Fitting an antibody to an archaeal ferredoxin subunit

The surface this antibody Fv covers is mostly loops, with a few stretches of strand, and it mixes acidic side chains with exposed hydrophobic and aromatic ones. It belongs to a non-heme iron oxygenase ferredoxin subunit from a Candidatus Bathyarchaeota archaeon. Every structure and binding change here is computed by a model, and none is measured.

Target sequence: MDAGVSLESGLIRVADTSEIAVGKTKKVTAGDIEVLVANVDGNFYALDSLCTHYGGDLSEGKLEGNILTCPIHGAKFDVTNGNVVSPPTEPLDRPEIENLPTYPLKIENHGIFIKIL

Starting design: VH: EVQLQESGPSLVKPSQTLSLTCSVTGDSVKRGFWSWIRKFPGNKLEYMGYIGRKGKTYYHPSLKSRISITRDTSKNQYYLQLNSVTTEDTATYYCARGVLTYWGQGTSVTVSS VL: DIVLTQSPATLSVTPGDSVSLSCRASQSVSNLLHWYQQKSHESPRLLIKYASKLDSGIPSRFSGSGSGTDFTLSINSVETEDFGMYFCQQFHRLPFTFGGGTKLEIK

Folding the sequences together gives this model.
Amino acid sequence: MDAGVSLESGLIRVADTSEIAVGKTKKVTAGDIEVLVANVDGNFYALDSLCTHYGGDLSEGKLEGNILTCPIHGAKFDVTNGNVVSPPTEPLDRPEIENLPTYPLKIENHGIFIKIL
Amino acid sequence: EVQLQESGPSLVKPSQTLSLTCSVTGDSVKRGFWSWIRKFPGNKLEYMGYIGRKGKTYYHPSLKSRISITRDTSKNQYYLQLNSVTTEDTATYYCARGVLTYWGQGTSVTVSS
Amino acid sequence: DIVLTQSPATLSVTPGDSVSLSCRASQSVSNLLHWYQQKSHESPRLLIKYASKLDSGIPSRFSGSGSGTDFTLSINSVETEDFGMYFCQQFHRLPFTFGGGTKLEIK
Repeated sequence: MDAGVSLESGLIRVADTSEIAVGKTKKVTAGDIEVLVANVDGNFYALDSLCTHYGGDLSEGKLEGNILTCPIHGAKFDVTNGNVVSPPTEPLDRPEIENLPTYPLKIENHGIFIKIL
Repeated sequence: EVQLQESGPSLVKPSQTLSLTCSVTGDSVKRGFWSWIRKFPGNKLEYMGYIGRKGKTYYHPSLKSRISITRDTSKNQYYLQLNSVTTEDTATYYCARGVLTYWGQGTSVTVSS
Repeated sequence: DIVLTQSPATLSVTPGDSVSLSCRASQSVSNLLHWYQQKSHESPRLLIKYASKLDSGIPSRFSGSGSGTDFTLSINSVETEDFGMYFCQQFHRLPFTFGGGTKLEIK
């Protein structure tokens, strides 16, 4: 399926830009991992697909501007850098949360390429 | 597509340690949340625990004195160890990922002398 | 632990019947409840996410409703492949817990 290995080392083609509308996300496979790609006003960002709280699927979360809300307990992340911007609201007995890992991303000829290390 | 496959013994004697392996393809055990669940005779399901990011674990309180969940990132596998088993640990054991979207096929384990 | 109580324990129906399965939680789980189908010798199959959202590839005859403590899985016009066990599961708090199941069987 993926024939789009870039000339740059480690880039993997995961989608066409037309597959992800402004304000939307898409879960894609990059090599051996699932990655979430977000389109924020025509700019694309790549992050881990699972929330760092309980592993909620962020592709089922809500993206408003650059803020992605996990569908499970409401943790919020800035997709442009992966930072937590609001902790989960529940359960309080397990409040731990970390920033989302992010991945370098390149657009070339309408292809979305992600670098996995 | 993420795929998970359990392996290990089908028969374990009481007081021994049950050790199971989950082999994963299509995602890395370094990331995400990787769980064990078991189904007892009579169709009761029990969430046993997970290993998650940075190797942090969660164990069901009723099991935490006996359970260990570990991983080997070079083999892309994670493991269940359940010590001091009794016949009440007879079950089908499943590995699963994240919010249990992907399940393994299950492996049947009987604890009997 | 949050206890999930499913009723009835067994439903005996003829293909074409419409059925509803109940799951009741001992405390609110908001909409953080999933429904699974499990046939003999198979792993659980996710049907309904977040109480009401149909998982990809699941036939539209399945639907879910409810929030808080009372949840319903509905099957409109049961087909022969629908017979098996149905479980609810909450993801609101650890440990995650499952209902005791409803067996859907042919009459």

Antibody residues are marked heavy or light and numbered sequentially along each chain; all other residues are the target's. Each step is compared with the working design, and its substitutions carry forward only if it outperforms that design.

1. What does light L32->I do? Prediction: it performs about the same in silico. Leucine and isoleucine both rest against target I72 from CDR-L1, so this hydrophobic contact seems to accept either shape.

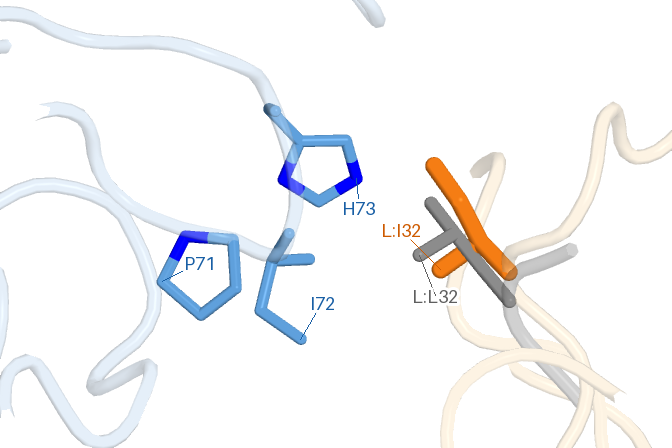
Light L32->I beside target P71, I72 and H73, with the old side chain gray, the new one orange and target residues blue. Each close-up shows one of several predicted models, with close polar atoms joined by dashes; the text follows the consensus of the predictions, so the two can differ.

2. How about heavy F33->Y + light L32->M + light L94->V? Prediction: the combination underperforms in silico. The original side chains cover target T52 through G55, I72 and Y54, respectively. The model cannot place the variant reliably, so contacts offer no explanation.

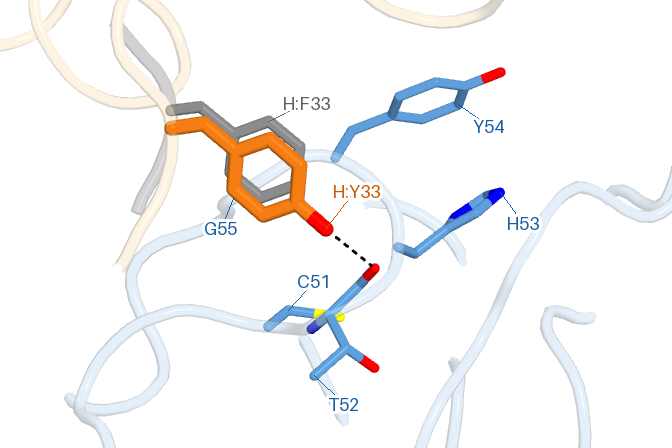
Heavy F33->Y with target residues C51 through G55.

3. Does heavy Y58->F matter? Prediction: it runs level with the working design in silico. The CDR-H2 tyrosine only grazes target R94, and phenylalanine makes no lasting contact. The hydroxyl appears to contribute little here.

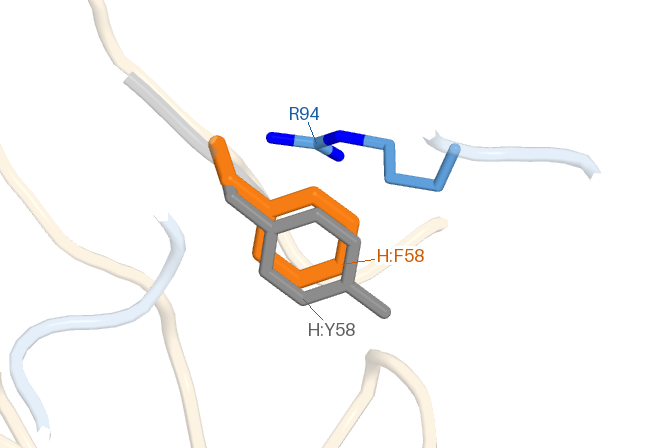
Heavy Y58->F near target R94.

4. What comes of heavy G26->D + heavy F33->G + light F96->Y? Prediction: it underperforms badly in silico, with no dependable pose. Glycine removes the ring covering target T52 through G55, aspartate adds charge near acidic target D32, and tyrosine adds a hydroxyl near target Y54. Any of these could be costly.

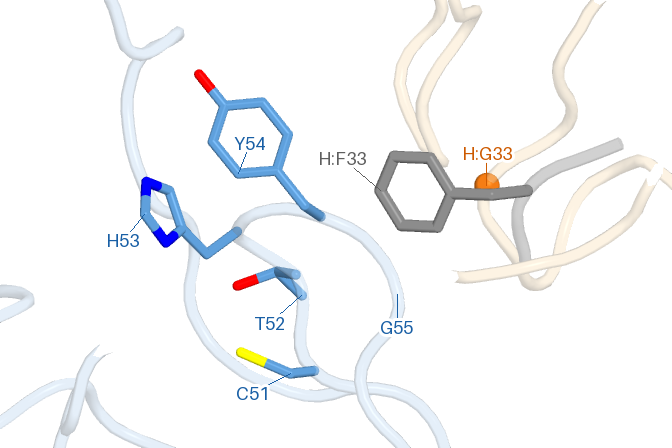
Heavy F33->G with target residues C51 through G55.

5. And heavy F33->Y + heavy Y50->F + light K53->N? Prediction: there is little difference in silico. Heavy Y33 keeps the ring's packing and adds hydrogen bonding to the backbone of target T52 and H53. Heavy F50 gives up a hydrogen bond to target R94, and light N53 loses a faint contact with target E60. Gains and losses may cancel.

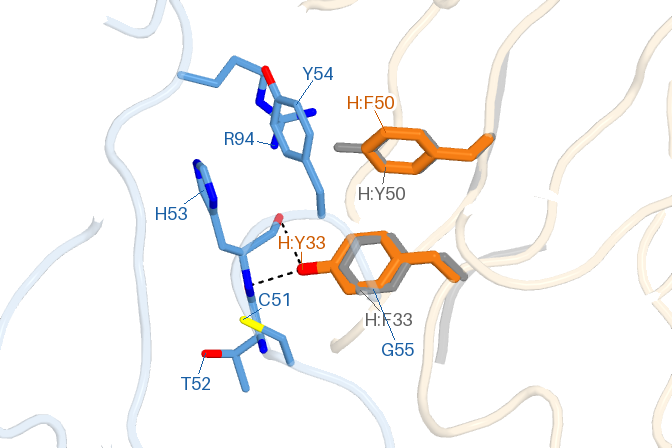
Heavy F33->Y + heavy Y50->F with target C51 through G55 and R94.

6. What happens with heavy R31->H + heavy G32->I + heavy R53->W? Prediction: this set underperforms by a wide margin in silico. Heavy R31 originally contacts target I33, D48 and Y103, while heavy R53 lies against target T52 and P101. Without a trustworthy new pose, the loss cannot be traced.

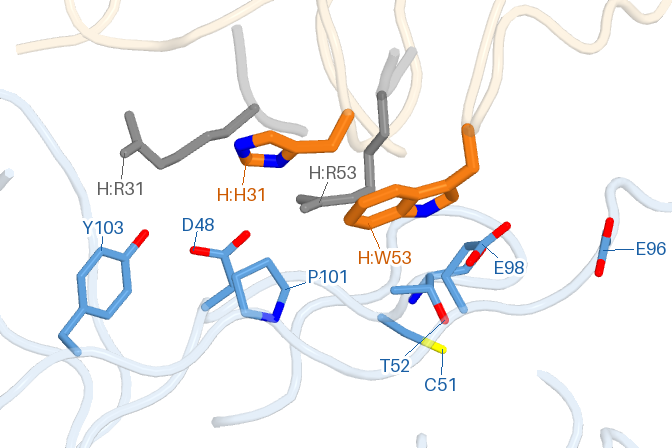
Heavy R53->W + heavy R31->H near target D48, T52, P101 and Y103.

7. What about heavy G32->A alone? Prediction: it underperforms in silico, and its placement is uncertain. This CDR-H1 glycine only brushes target L50. Since a single methyl group hurts, the loop may need glycine's small size or backbone freedom, which would also fit step 6.

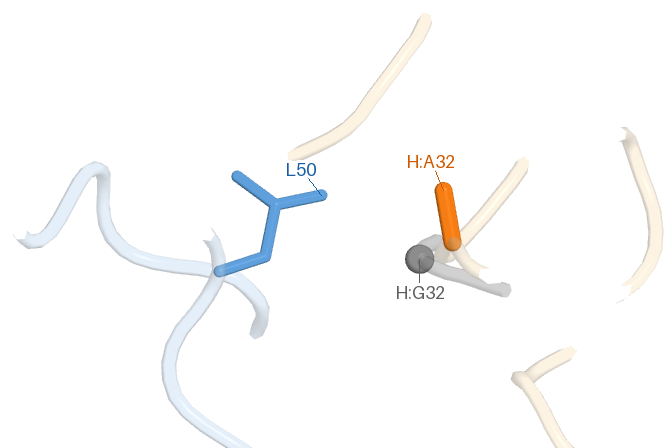
Heavy G32->A beside target L50.

8. How does heavy D27->L fare? Prediction: it outperforms in silico and becomes the working design. The CDR-H1 aspartate makes a backbone hydrogen bond with target D32 but holds its negative charge near target E34. Leucine packs against target I33 and E34, plausibly trading repulsion for nonpolar contact. Elsewhere, heavy S28 settles against target D32 and light K53 forms a salt bridge with target E60, while light K49 and Y50 lose some contacts.

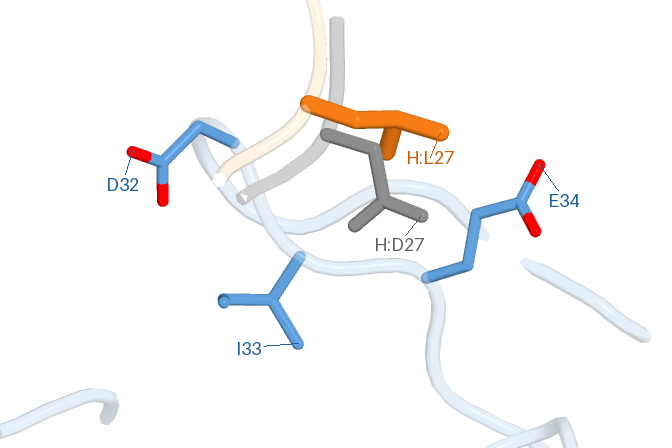
Heavy D27->L with target D32, I33 and E34.

9. Does light R93->Y change anything? Prediction: the two are roughly tied in silico. Tyrosine keeps the CDR-L3 packing on target P91 but drops the salt bridge with target D93. That charge pair looks dispensable, though a new hydrogen bond from light H92 to target H73 may compensate.

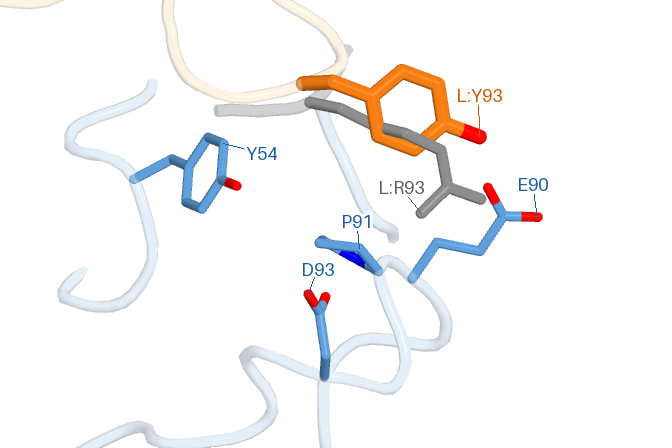
Light R93->Y near target E90, P91 and D93.

10. What of heavy G26->L + heavy Y50->R + light H92->N? Prediction: the trio outperforms in silico and becomes the working design. Heavy R50 exchanges tyrosine's hydrogen bond to target R94 for packing on target Y54 and hydrogen bonds to the backbone of target H53 and Y54. Light N92 keeps a backbone bond to target H73 and adds further hydrogen bonding there, but stops packing on target E90. Light L94 gains a backbone bond to target Y54, while heavy L26, like glycine, scarcely reaches the target. The added polar contacts may explain the gain, but no substitution can be credited alone.

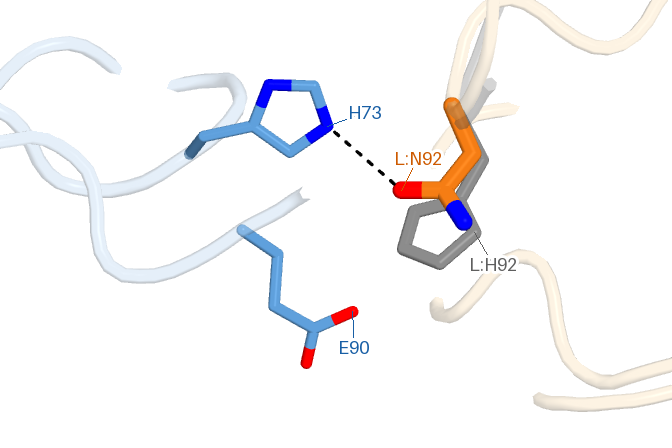
Light H92->N with target H73 and E90.

11. How does CDR-L3 respond to light F91->P + light N92->Y + light F96->D? Prediction: the variant underperforms heavily in silico. Light position 91 shifts its packing from target I72 to Y54, and light Y92 keeps only backbone hydrogen bonding to target H73. Light D96 hydrogen bonds to target Y54 but puts a charge where a ring sat. Heavy R31 also loses a salt bridge with target D48, suggesting a wider disturbance.

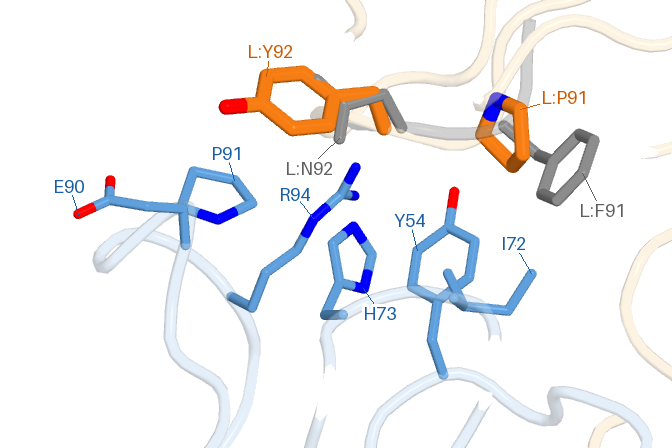
Light N92->Y + light F91->P near target Y54, I72, H73 and P91.

12. What follows from heavy G32->L + heavy R97->K + light R93->Y? Prediction: in silico, it underperforms severely. Heavy L32 presses against target E34 and L50. In CDR-H3, heavy K97 retains the salt bridge with target E34, but leaves target L50 and nears the like charge of target K27. Light Y93 again forgoes salt bridging. It was tolerated in step 9, so the heavy substitutions are likelier causes.

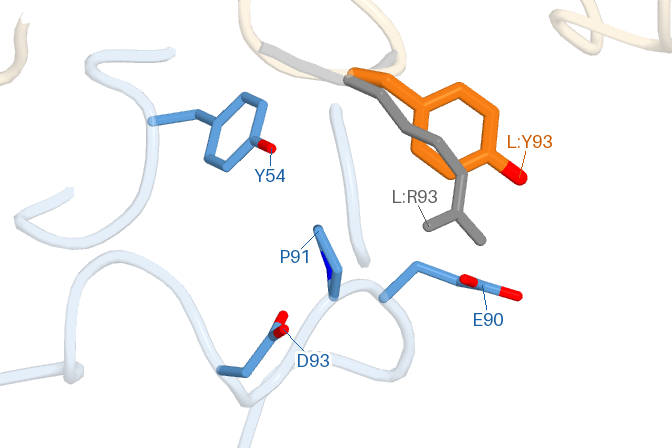
Light R93->Y with target Y54, E90, P91 and D93.

13. Where does heavy L27->D + light N92->Y + light L94->S land? Prediction: it underperforms sharply in silico. Heavy D27 returns negative charge to the vicinity of target E34, reversing step 8. Light Y92 gains contact with target E90, but light S94 stops packing on target Y54, and heavy R50 loses its hydrogen bonds to the target backbone. These losses may add up.

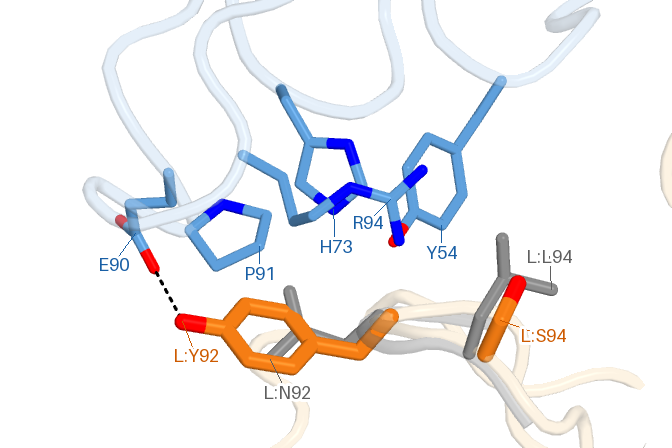
Light N92->Y + light L94->S near target Y54, H73 and E90.

14. What does the charge reversal heavy R53->E do? Prediction: it keeps pace in silico. Arginine forms a salt bridge with target E98 and rests on target P101, whereas glutamate lies against target T52. Positive charge seems optional at this CDR-H2 position, perhaps because heavy K54 also pairs with target E98.

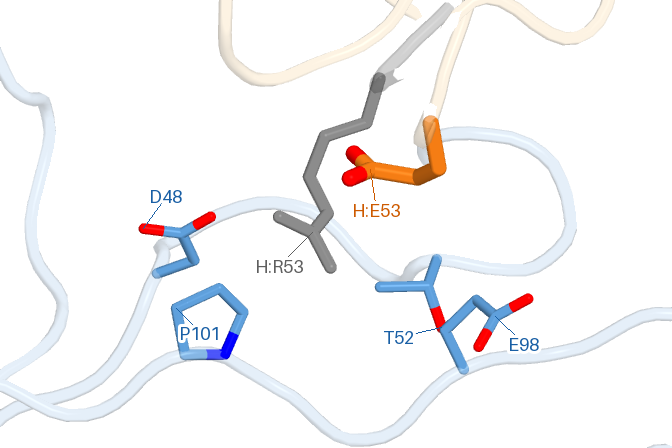
Heavy R53->E near target T52, E98 and P101.

15. How about heavy L26->T + heavy L27->G + heavy R31->L? Prediction: this version underperforms in silico. Heavy position 26 stays peripheral, while heavy G27 gives up packing on target I33 and E34 for a backbone bond to target D32. Heavy L31 still touches target I33 and D48, but cannot make arginine's salt bridge with the latter or its hydrogen bond to target Y103. Either loss could matter.

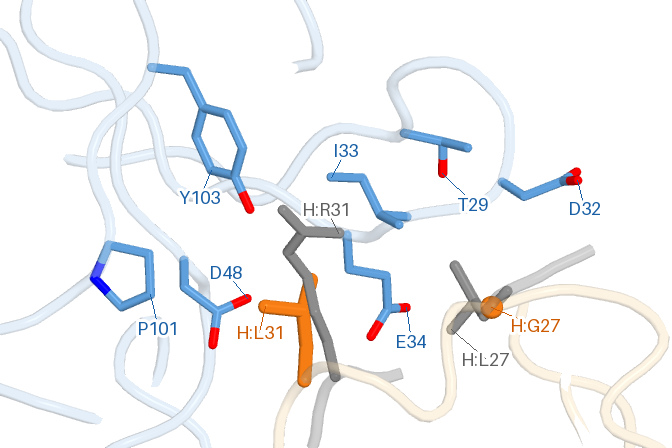
Heavy R31->L + heavy L27->G near target I33, E34, D48 and Y103.

16. What is the effect of heavy R53->V? Prediction: performance is essentially unchanged in silico. Valine packs against target T52 and E98 in place of arginine's salt bridge and contact with target P101. Together with step 14, this suggests a permissive position.

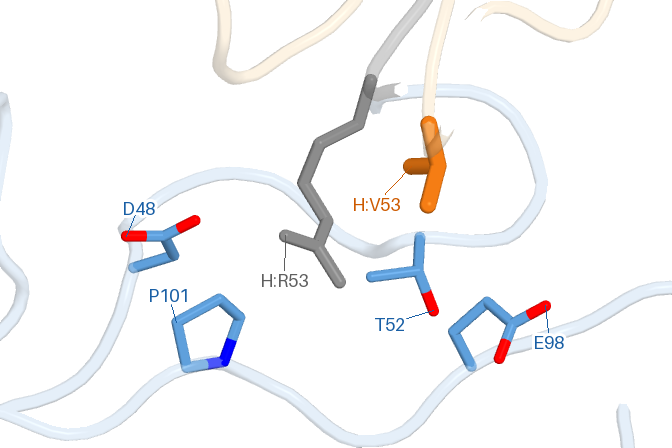
Heavy R53->V near target T52, E98 and P101.

17. And heavy L27->S + heavy R31->Y + light L94->F? Prediction: it underperforms by a long way in silico. Heavy S27 no longer packs on target I33 and E34, and heavy Y31 keeps target I33 but loses D48 and Y103. Light F94 preserves leucine's contacts with target Y54, so suspicion falls mainly on CDR-H1.

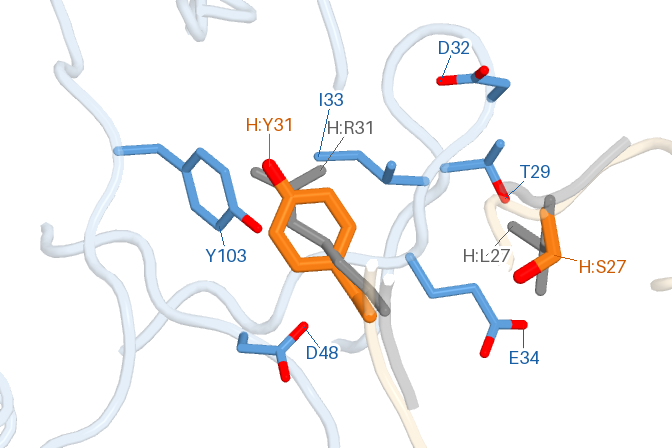
Heavy R31->Y + heavy L27->S near target I33, E34, D48 and Y103.

The best design comes from step 10 and carries heavy G26->L + heavy D27->L + heavy Y50->R + light H92->N. It far outperforms the starting design in silico, with moderate confidence in its predicted interface.

Final design: VH: EVQLQESGPSLVKPSQTLSLTCSVTLLSVKRGFWSWIRKFPGNKLEYMGRIGRKGKTYYHPSLKSRISITRDTSKNQYYLQLNSVTTEDTATYYCARGVLTYWGQGTSVTVSS VL: DIVLTQSPATLSVTPGDSVSLSCRASQSVSNLLHWYQQKSHESPRLLIKYASKLDSGIPSRFSGSGSGTDFTLSINSVETEDFGMYFCQQFNRLPFTFGGGTKLEIK

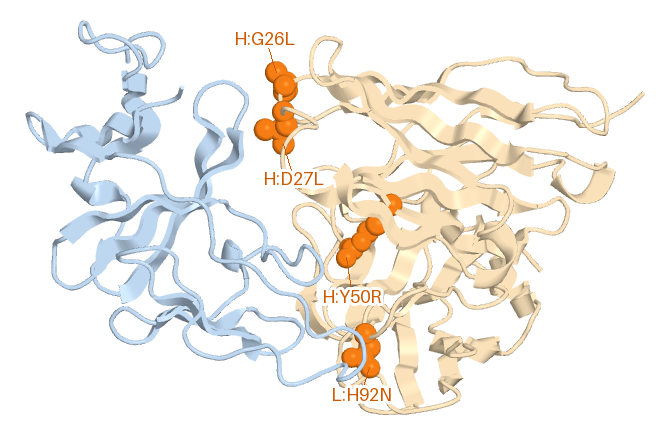
The final complex, with the target pale blue, the binder pale orange and side chains that differ from the start as orange spheres.

What does this target want? The predictions most clearly favor leucine over aspartate at heavy 27, against target I33 and E34, and glycine at heavy 32. With support only from combined substitutions, they favor arginines at heavy 31 and 97, facing target D48 and E34.

Around target Y54, the modelled interface rests on an aromatic ring at heavy 33 and hydrophobic side chains at light 94 and 96. Arginine at heavy 50 and asparagine at light 92, favored as part of a set, supply hydrogen bonds to target H53, Y54 and H73. Light L32 and F91 cover target I72, and light K49 and K53 pair with target E60.

Heavy 53 and light 93 tolerate losing their salt bridges. The predictions argue against acid near target E34, anything larger than glycine at heavy 32 and, less firmly, stripping away the hydrophobic cover around target I72 and Y54.